# A nanobody against a Pseudomonas STAS-like domain

A proline lodged in a helix is the landmark of this site on the STAS-like domain-containing protein from Pseudomonas. Acidic and hydrophobic side chains lie nearby, and the binder is a nanobody (VHH). Every structure and binding change described here is a computer prediction rather than an experimental observation.

Target sequence: MNAMTIYVAKDFTRMPCVRNREDGKNSGEEFRDEILLPALRTNDQVVVDLDGVLSLGSSFLEEAFGGLVRKGYFTAKELGAKLVLKFQLASYVEETWGYIKIARKES

Starting nanobody: QVQLVESGGGLVQVGGSLRLSCVVSGSYFRFLSVGWYRQAPGKRREMVADILNNGKTNYAGSVKGRFTISRDNAKKTSYLQMNNVKPEDTGVYYCRLDPAKGYWGQGTQVTVSS

Numbering runs sequentially along each chain, without an antibody scheme. Substitutions are always in the nanobody. Each mutant is made from and compared with the working design, the best so far, and its substitutions carry forward only where stated.

## The nanobody's Phe31 and its surroundings

What happens with Arg30→Tyr and Phe31→Arg in CDR1?

Prediction: The pair is strongly disfavored by the calculation, and no reliable complex emerges. Arg30 normally forms a salt bridge with target Asp11 and a hydrogen bond to the backbone of target Thr5. Phe31 rests against target Met4, Ile6, Asp11 and Ile35. The mutant removes Asp11's charged partner and brings a charge to a mostly hydrophobic patch, and either could be costly.

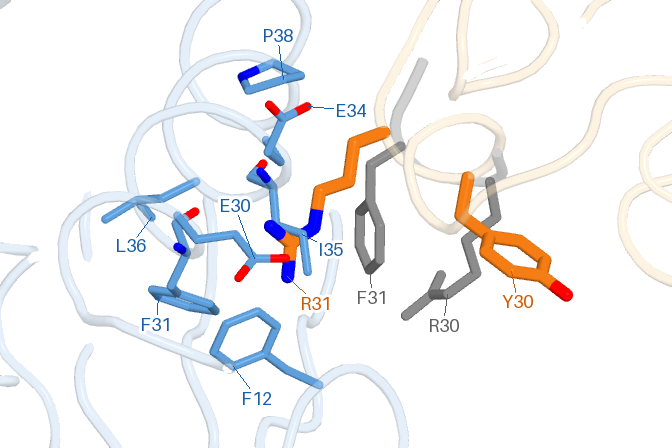
Arg30→Tyr and Phe31→Arg overlaid on the earlier pose near target Phe12, Glu34 and Ile35, with old side chains gray, new ones orange and target residues blue. Each close-up shows one of several predicted models, with close polar atoms joined by dashes; some don't hold up in repeat predictions, and the text doesn't count them.

How do Phe31→Leu and, in CDR3, Pro99→Ile fare?

Prediction: They are expected to be severely damaging, leaving the binding position uncertain. Leucine keeps the hydrophobic character but lacks the broad ring. Pro99 lies against target Pro38, and replacing it may also loosen CDR3.

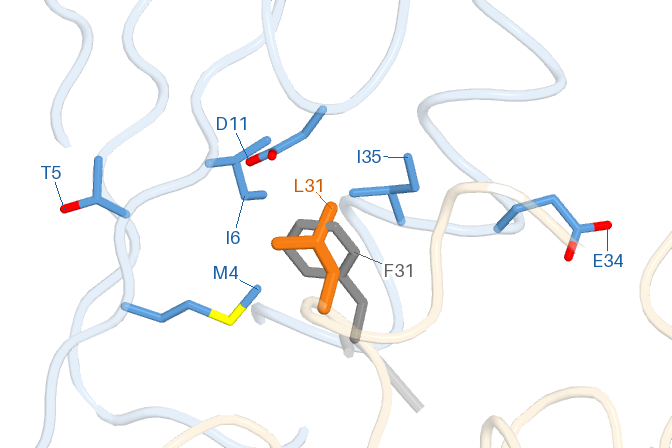
Phe31→Leu beside target Met4, Ile6, Asp11 and Ile35.

What about Phe31→Trp with Asn54→Arg in CDR2?

Prediction: The calculation strongly disfavors this mutant and cannot place it with confidence. Tryptophan may be too bulky for the patch. Arginine, meanwhile, replaces a short amide that hydrogen-bonds to the backbone of target Thr42.

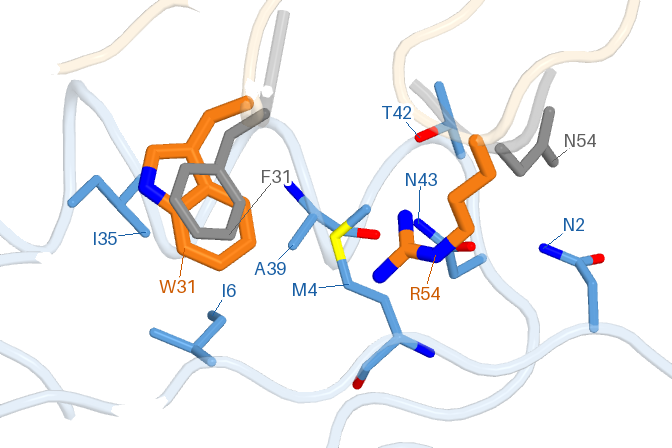
Phe31→Trp and Asn54→Arg overlaid on the earlier pose near target Met4, Ile35 and Thr42.

What follows from Asn53→Ala and Pro99→Gln?

Prediction: Heavy damage is predicted, with no dependable binding arrangement. Asn53 in CDR2 touches target Met4 and hydrogen-bonds to target Thr42, Asn43 and the Pro38 backbone. Alanine's methyl group cannot make such bonds, and glutamine removes the proline ring that meets target Pro38.

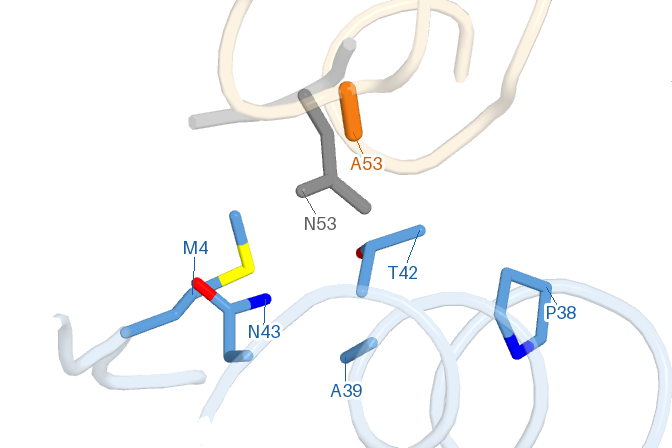
Asn53→Ala near target Met4, Pro38, Thr42 and Asn43.

How does the calculation treat Phe31→Gly with Leu32→Ile?

Prediction: They are strongly disfavored, and the complex is poorly defined. Glycine offers the hydrophobic patch no side chain and makes CDR1 more flexible. Isoleucine branches closer to the backbone than Leu32 and may fit differently against target Pro38.

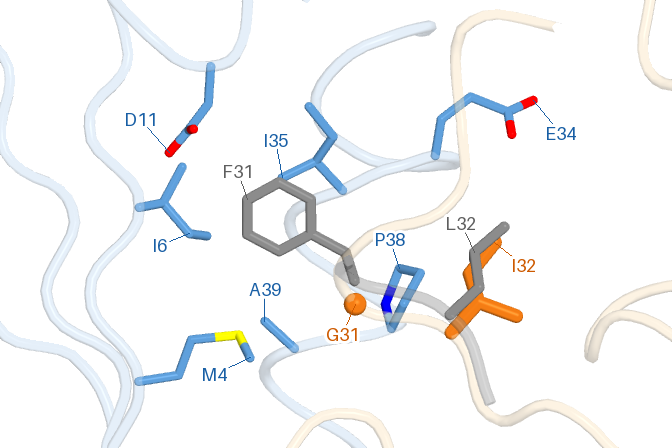
Phe31→Gly and Leu32→Ile overlaid on the earlier pose near target Met4, Ile35 and Pro38.

## The target's Glu34 and Thr42

What comes of Leu32→Gln and, in CDR3, Gly102→Ser?

Prediction: This mutant is strongly favored by the calculation and becomes the working design. Where Leu32 leaned on target Pro38, Gln32 hydrogen-bonds to both the side chain and backbone of target Glu34. Elsewhere, Tyr28 now presses against target Glu30, Pro99 meets target Glu34, and Ala100 gains a backbone-to-backbone hydrogen bond with target Asp33. Neither residue at position 102 touches the target consistently. Glutamine's amide is thus the likelier cause, though serine could help by shaping CDR3.

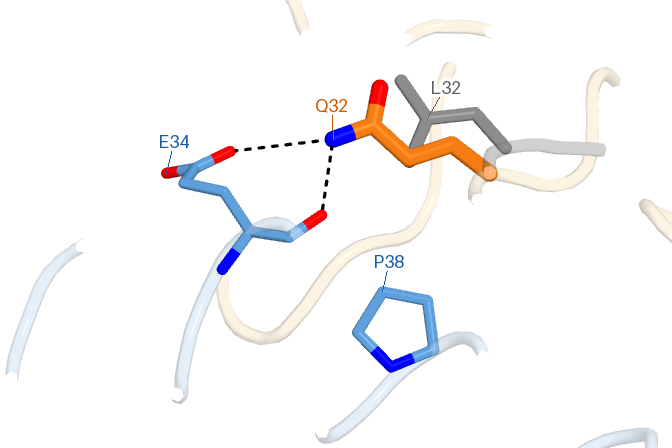
Leu32→Gln with target Glu34 and Pro38.

What do Gln32→Asn and Ser33→Pro do in CDR1?

Prediction: They are predicted to be highly damaging. Asn32 rests on target Pro38 without bonding to Glu34, perhaps because it is one carbon shorter than glutamine. Pro33 settles against target Thr42, which serine only grazed, but may strain the loop. Ala100 also loses its bond to target Asp33, and Tyr103 its packing against target Glu34.

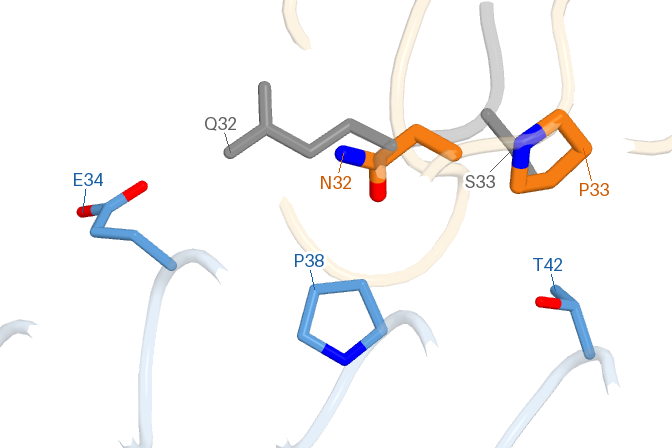
Gln32→Asn and Ser33→Pro with target Glu34, Pro38 and Thr42.

How do Arg30→Lys and Ser33→Asn compare with the working design?

Prediction: The pair is predicted to be advantageous, and both substitutions carry forward. Lysine keeps the salt bridge to target Asp11, while Asn33 reaches farther than serine and hydrogen-bonds to target Thr42. Asn53 trades its own bond with that threonine for close packing, and Asn54 nestles against it too. A better fit around Thr42 may explain the gain, although lysine's share is unknown.

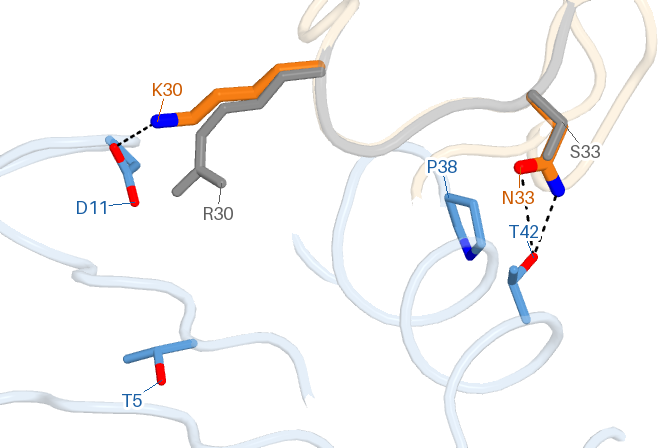
Arg30→Lys and Ser33→Asn with target Thr5, Asp11, Pro38 and Thr42.

What is the effect of Phe31→Thr with Asn33→Leu?

Prediction: The calculation strongly disfavors them and finds no convincing complex. Threonine is small and polar for the patch Phe31 covers, and leucine's side chain cannot hydrogen-bond to target Thr42.

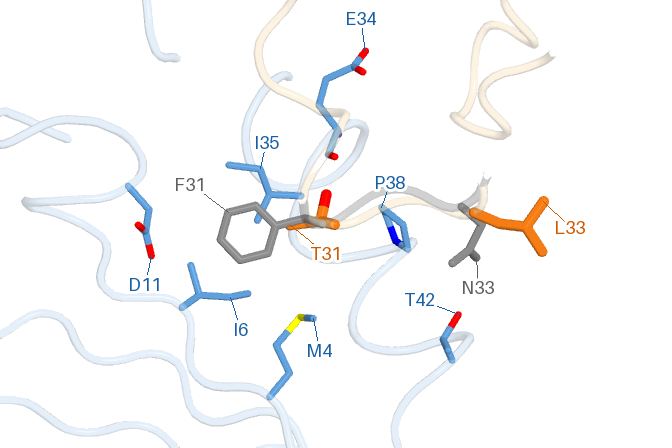
Phe31→Thr and Asn33→Leu overlaid on the earlier pose near target Ile6, Ile35 and Thr42.

## Around the target's Ile35

How do Tyr28→Arg and Asn53→His fare?

Prediction: Severe damage is expected, and the nanobody's placement becomes unreliable. Tyr28 in CDR1 lies against target Phe12, Glu30, Glu34 and Ile35 and hydrogen-bonds to that Glu30. Arginine could complement the acids but lacks the aromatic ring. Histidine may be too large to copy Asn53's bonds to target Asn43 and the Pro38 backbone.

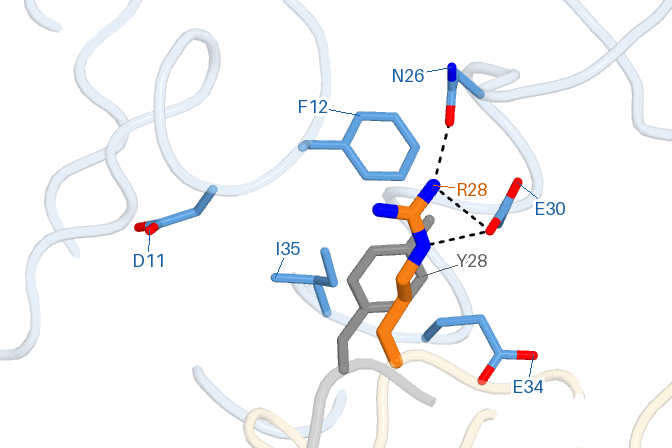
Tyr28→Arg among target Phe12, Glu30, Glu34 and Ile35.

What results from Phe31→Ile and Pro99→Ile?

Prediction: This pair is heavily disfavored by the calculation, with no trustworthy structure. Branched chains replace the rings of both Phe31 and Pro99, the latter now resting on target Glu34 and Pro38. Hydrophobicity is retained, so shape or loop conformation may be the problem.

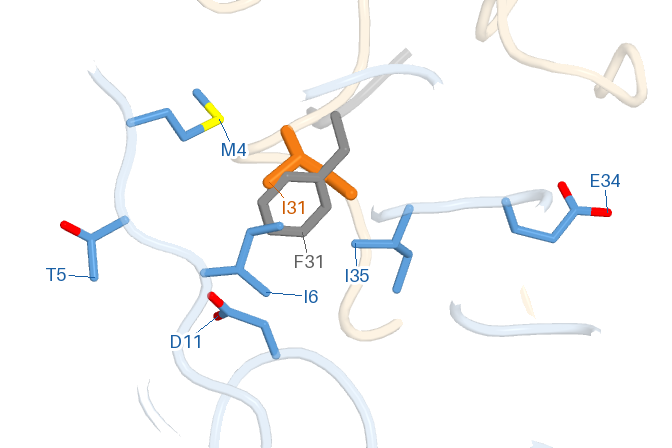
Phe31→Ile beside target Met4, Ile6, Asp11 and Ile35.

What happens with Tyr28→Lys and Lys30→Arg?

Prediction: The mutant is predicted to be very damaging. Lys28 still touches target Phe12 and Ile35 but loses tyrosine's contacts with target Glu30 and Glu34, hydrogen bond included. Pro99 also parts from target Pro38. Arg30 keeps the salt bridge to target Asp11, as in earlier working designs, so suspicion falls mainly on the missing tyrosine.

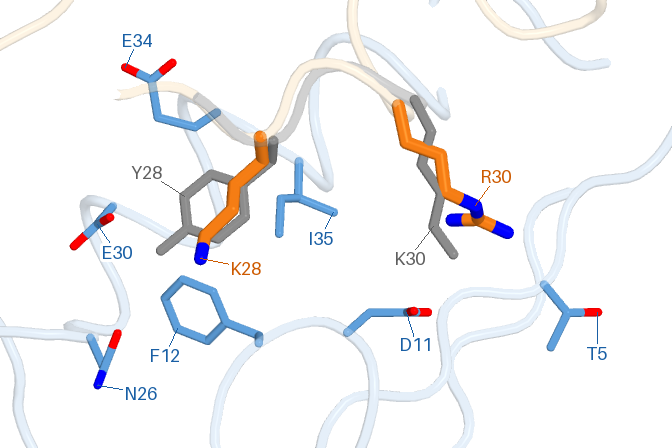
Tyr28→Lys and Lys30→Arg with target Asp11, Phe12, Glu30 and Ile35.

What about Phe31→Leu with Pro99→Leu?

Prediction: They are disfavored by the calculation. Leu31 reaches target Met4 and Ile35 but not Ile6 or Asp11, suggesting that it underfills the patch. Leu99 stays against target Glu34 and gains a backbone hydrogen bond to target Arg41, but leaves Pro38. Gln32 loses its bond to the target Glu34 side chain, while Asn53 loses its bond to the target Pro38 backbone and its packing with Thr42.

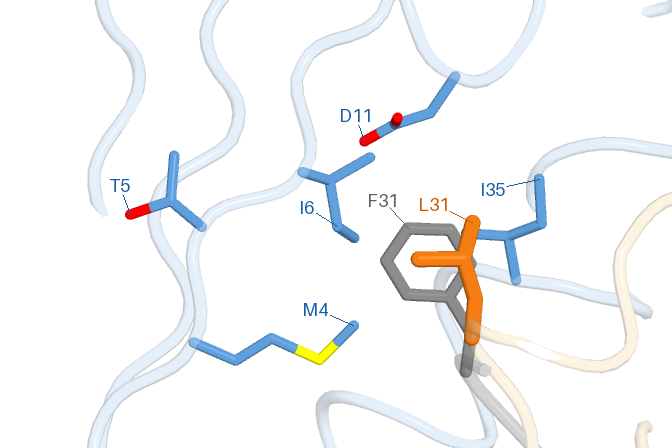
Phe31→Leu with target Met4, Ile6, Asp11 and Ile35.

## The CDR2 and CDR3 flanks

How do Leu52→Trp in CDR2 and Ala100→Ile in CDR3 perform?

Prediction: The pair is predicted to be damaging. Trp52 touches target Thr42, as leucine did. Ile100 extends beyond target Asp33 to Leu37 and Tyr73 but loses alanine's backbone bond to Asp33. Asn53 regains a hydrogen bond to target Thr42, whereas Asn33 loses its own, and Asn53 and Asn54 no longer pack there. The added bulk seems to disturb more than it contributes.

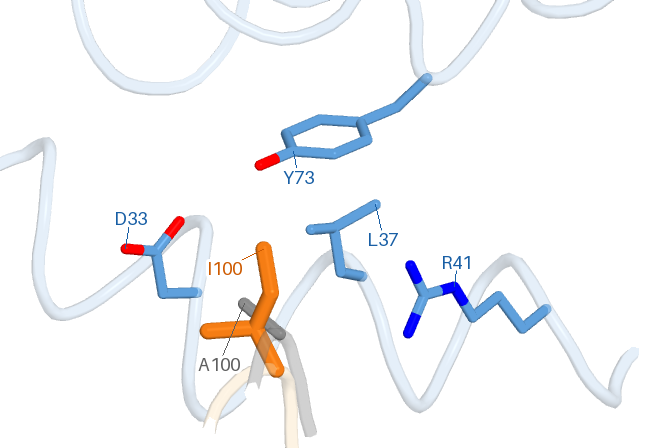
Ala100→Ile with target Asp33, Leu37, Arg41 and Tyr73.

What follows from Phe31→Ile and Leu52→Lys?

Prediction: The calculation strongly disfavors this mutant, leaving its position on the target unresolved. Isoleucine again removes the ring from the hydrophobic patch, and lysine brings a charge to where Leu52 meets the uncharged target Thr42.

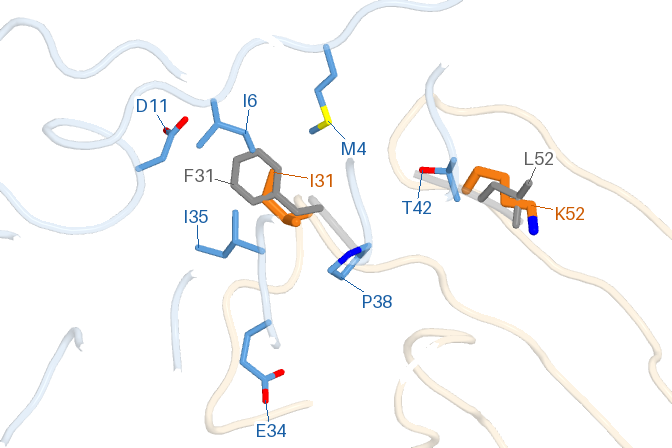
Phe31→Ile and Leu52→Lys overlaid on the earlier pose near target Met4, Ile35 and Thr42.

What do Ala100→Pro and Tyr103→Ile do in CDR3?

Prediction: They are expected to be severely damaging. Pro100 merely brushes target Glu34, and the backbone bond to target Asp33 is gone, plausibly because proline has no backbone NH. Tyr103 lay against target Glu34 and hydrogen-bonded to it, but isoleucine makes no lasting contact. Gln32's bonds to target Glu34 and Asn33's bond to target Thr42 also disappear.

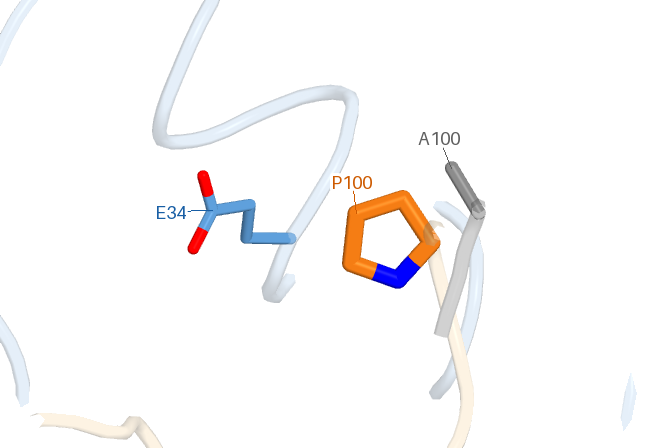
Ala100→Pro near target Glu34, with the old binder overlaid on the new pose.

## The whole interface

The best design carries Arg30→Lys, Leu32→Gln, Ser33→Asn and Gly102→Ser. The calculation strongly favors it over the starting nanobody and models its interface with confidence.

Final nanobody: QVQLVESGGGLVQVGGSLRLSCVVSGSYFKFQNVGWYRQAPGKRREMVADILNNGKTNYAGSVKGRFTISRDNAKKTSYLQMNNVKPEDTGVYYCRLDPAKSYWGQGTQVTVSS

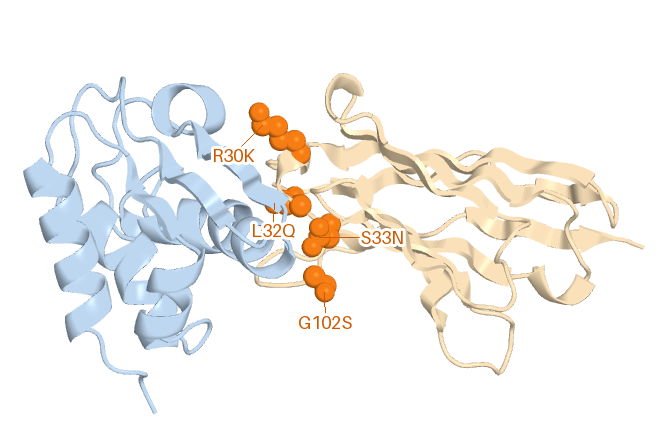
The final complex, with the target pale blue, the nanobody pale orange and side chains that differ from the start as orange spheres.

Because the substitutions come in pairs, each position's preference is an inference. The predictions favor two aromatic anchors in CDR1: Phe31 on the patch of target Met4, Ile6 and Ile35, and Tyr28 beside target Phe12 and Glu30. Position 30 suits a positive charge facing target Asp11.

Around these anchors, the predictions favor hydrogen-bonding side chains of the right length: Gln32 and Tyr103 for target Glu34, Asn33 for target Thr42, and Asn53 for target Asn43 and the Pro38 backbone. Leu52 and Asn54 flank target Thr42, while compact Pro99 and Ala100 hold CDR3 against the helix bearing target Asp33 and Pro38.

The predictions argue against replacing either aromatic anchor or Pro99, shortening Gln32, putting proline at position 33 or 100, and adding bulk or positive charge around target Thr42.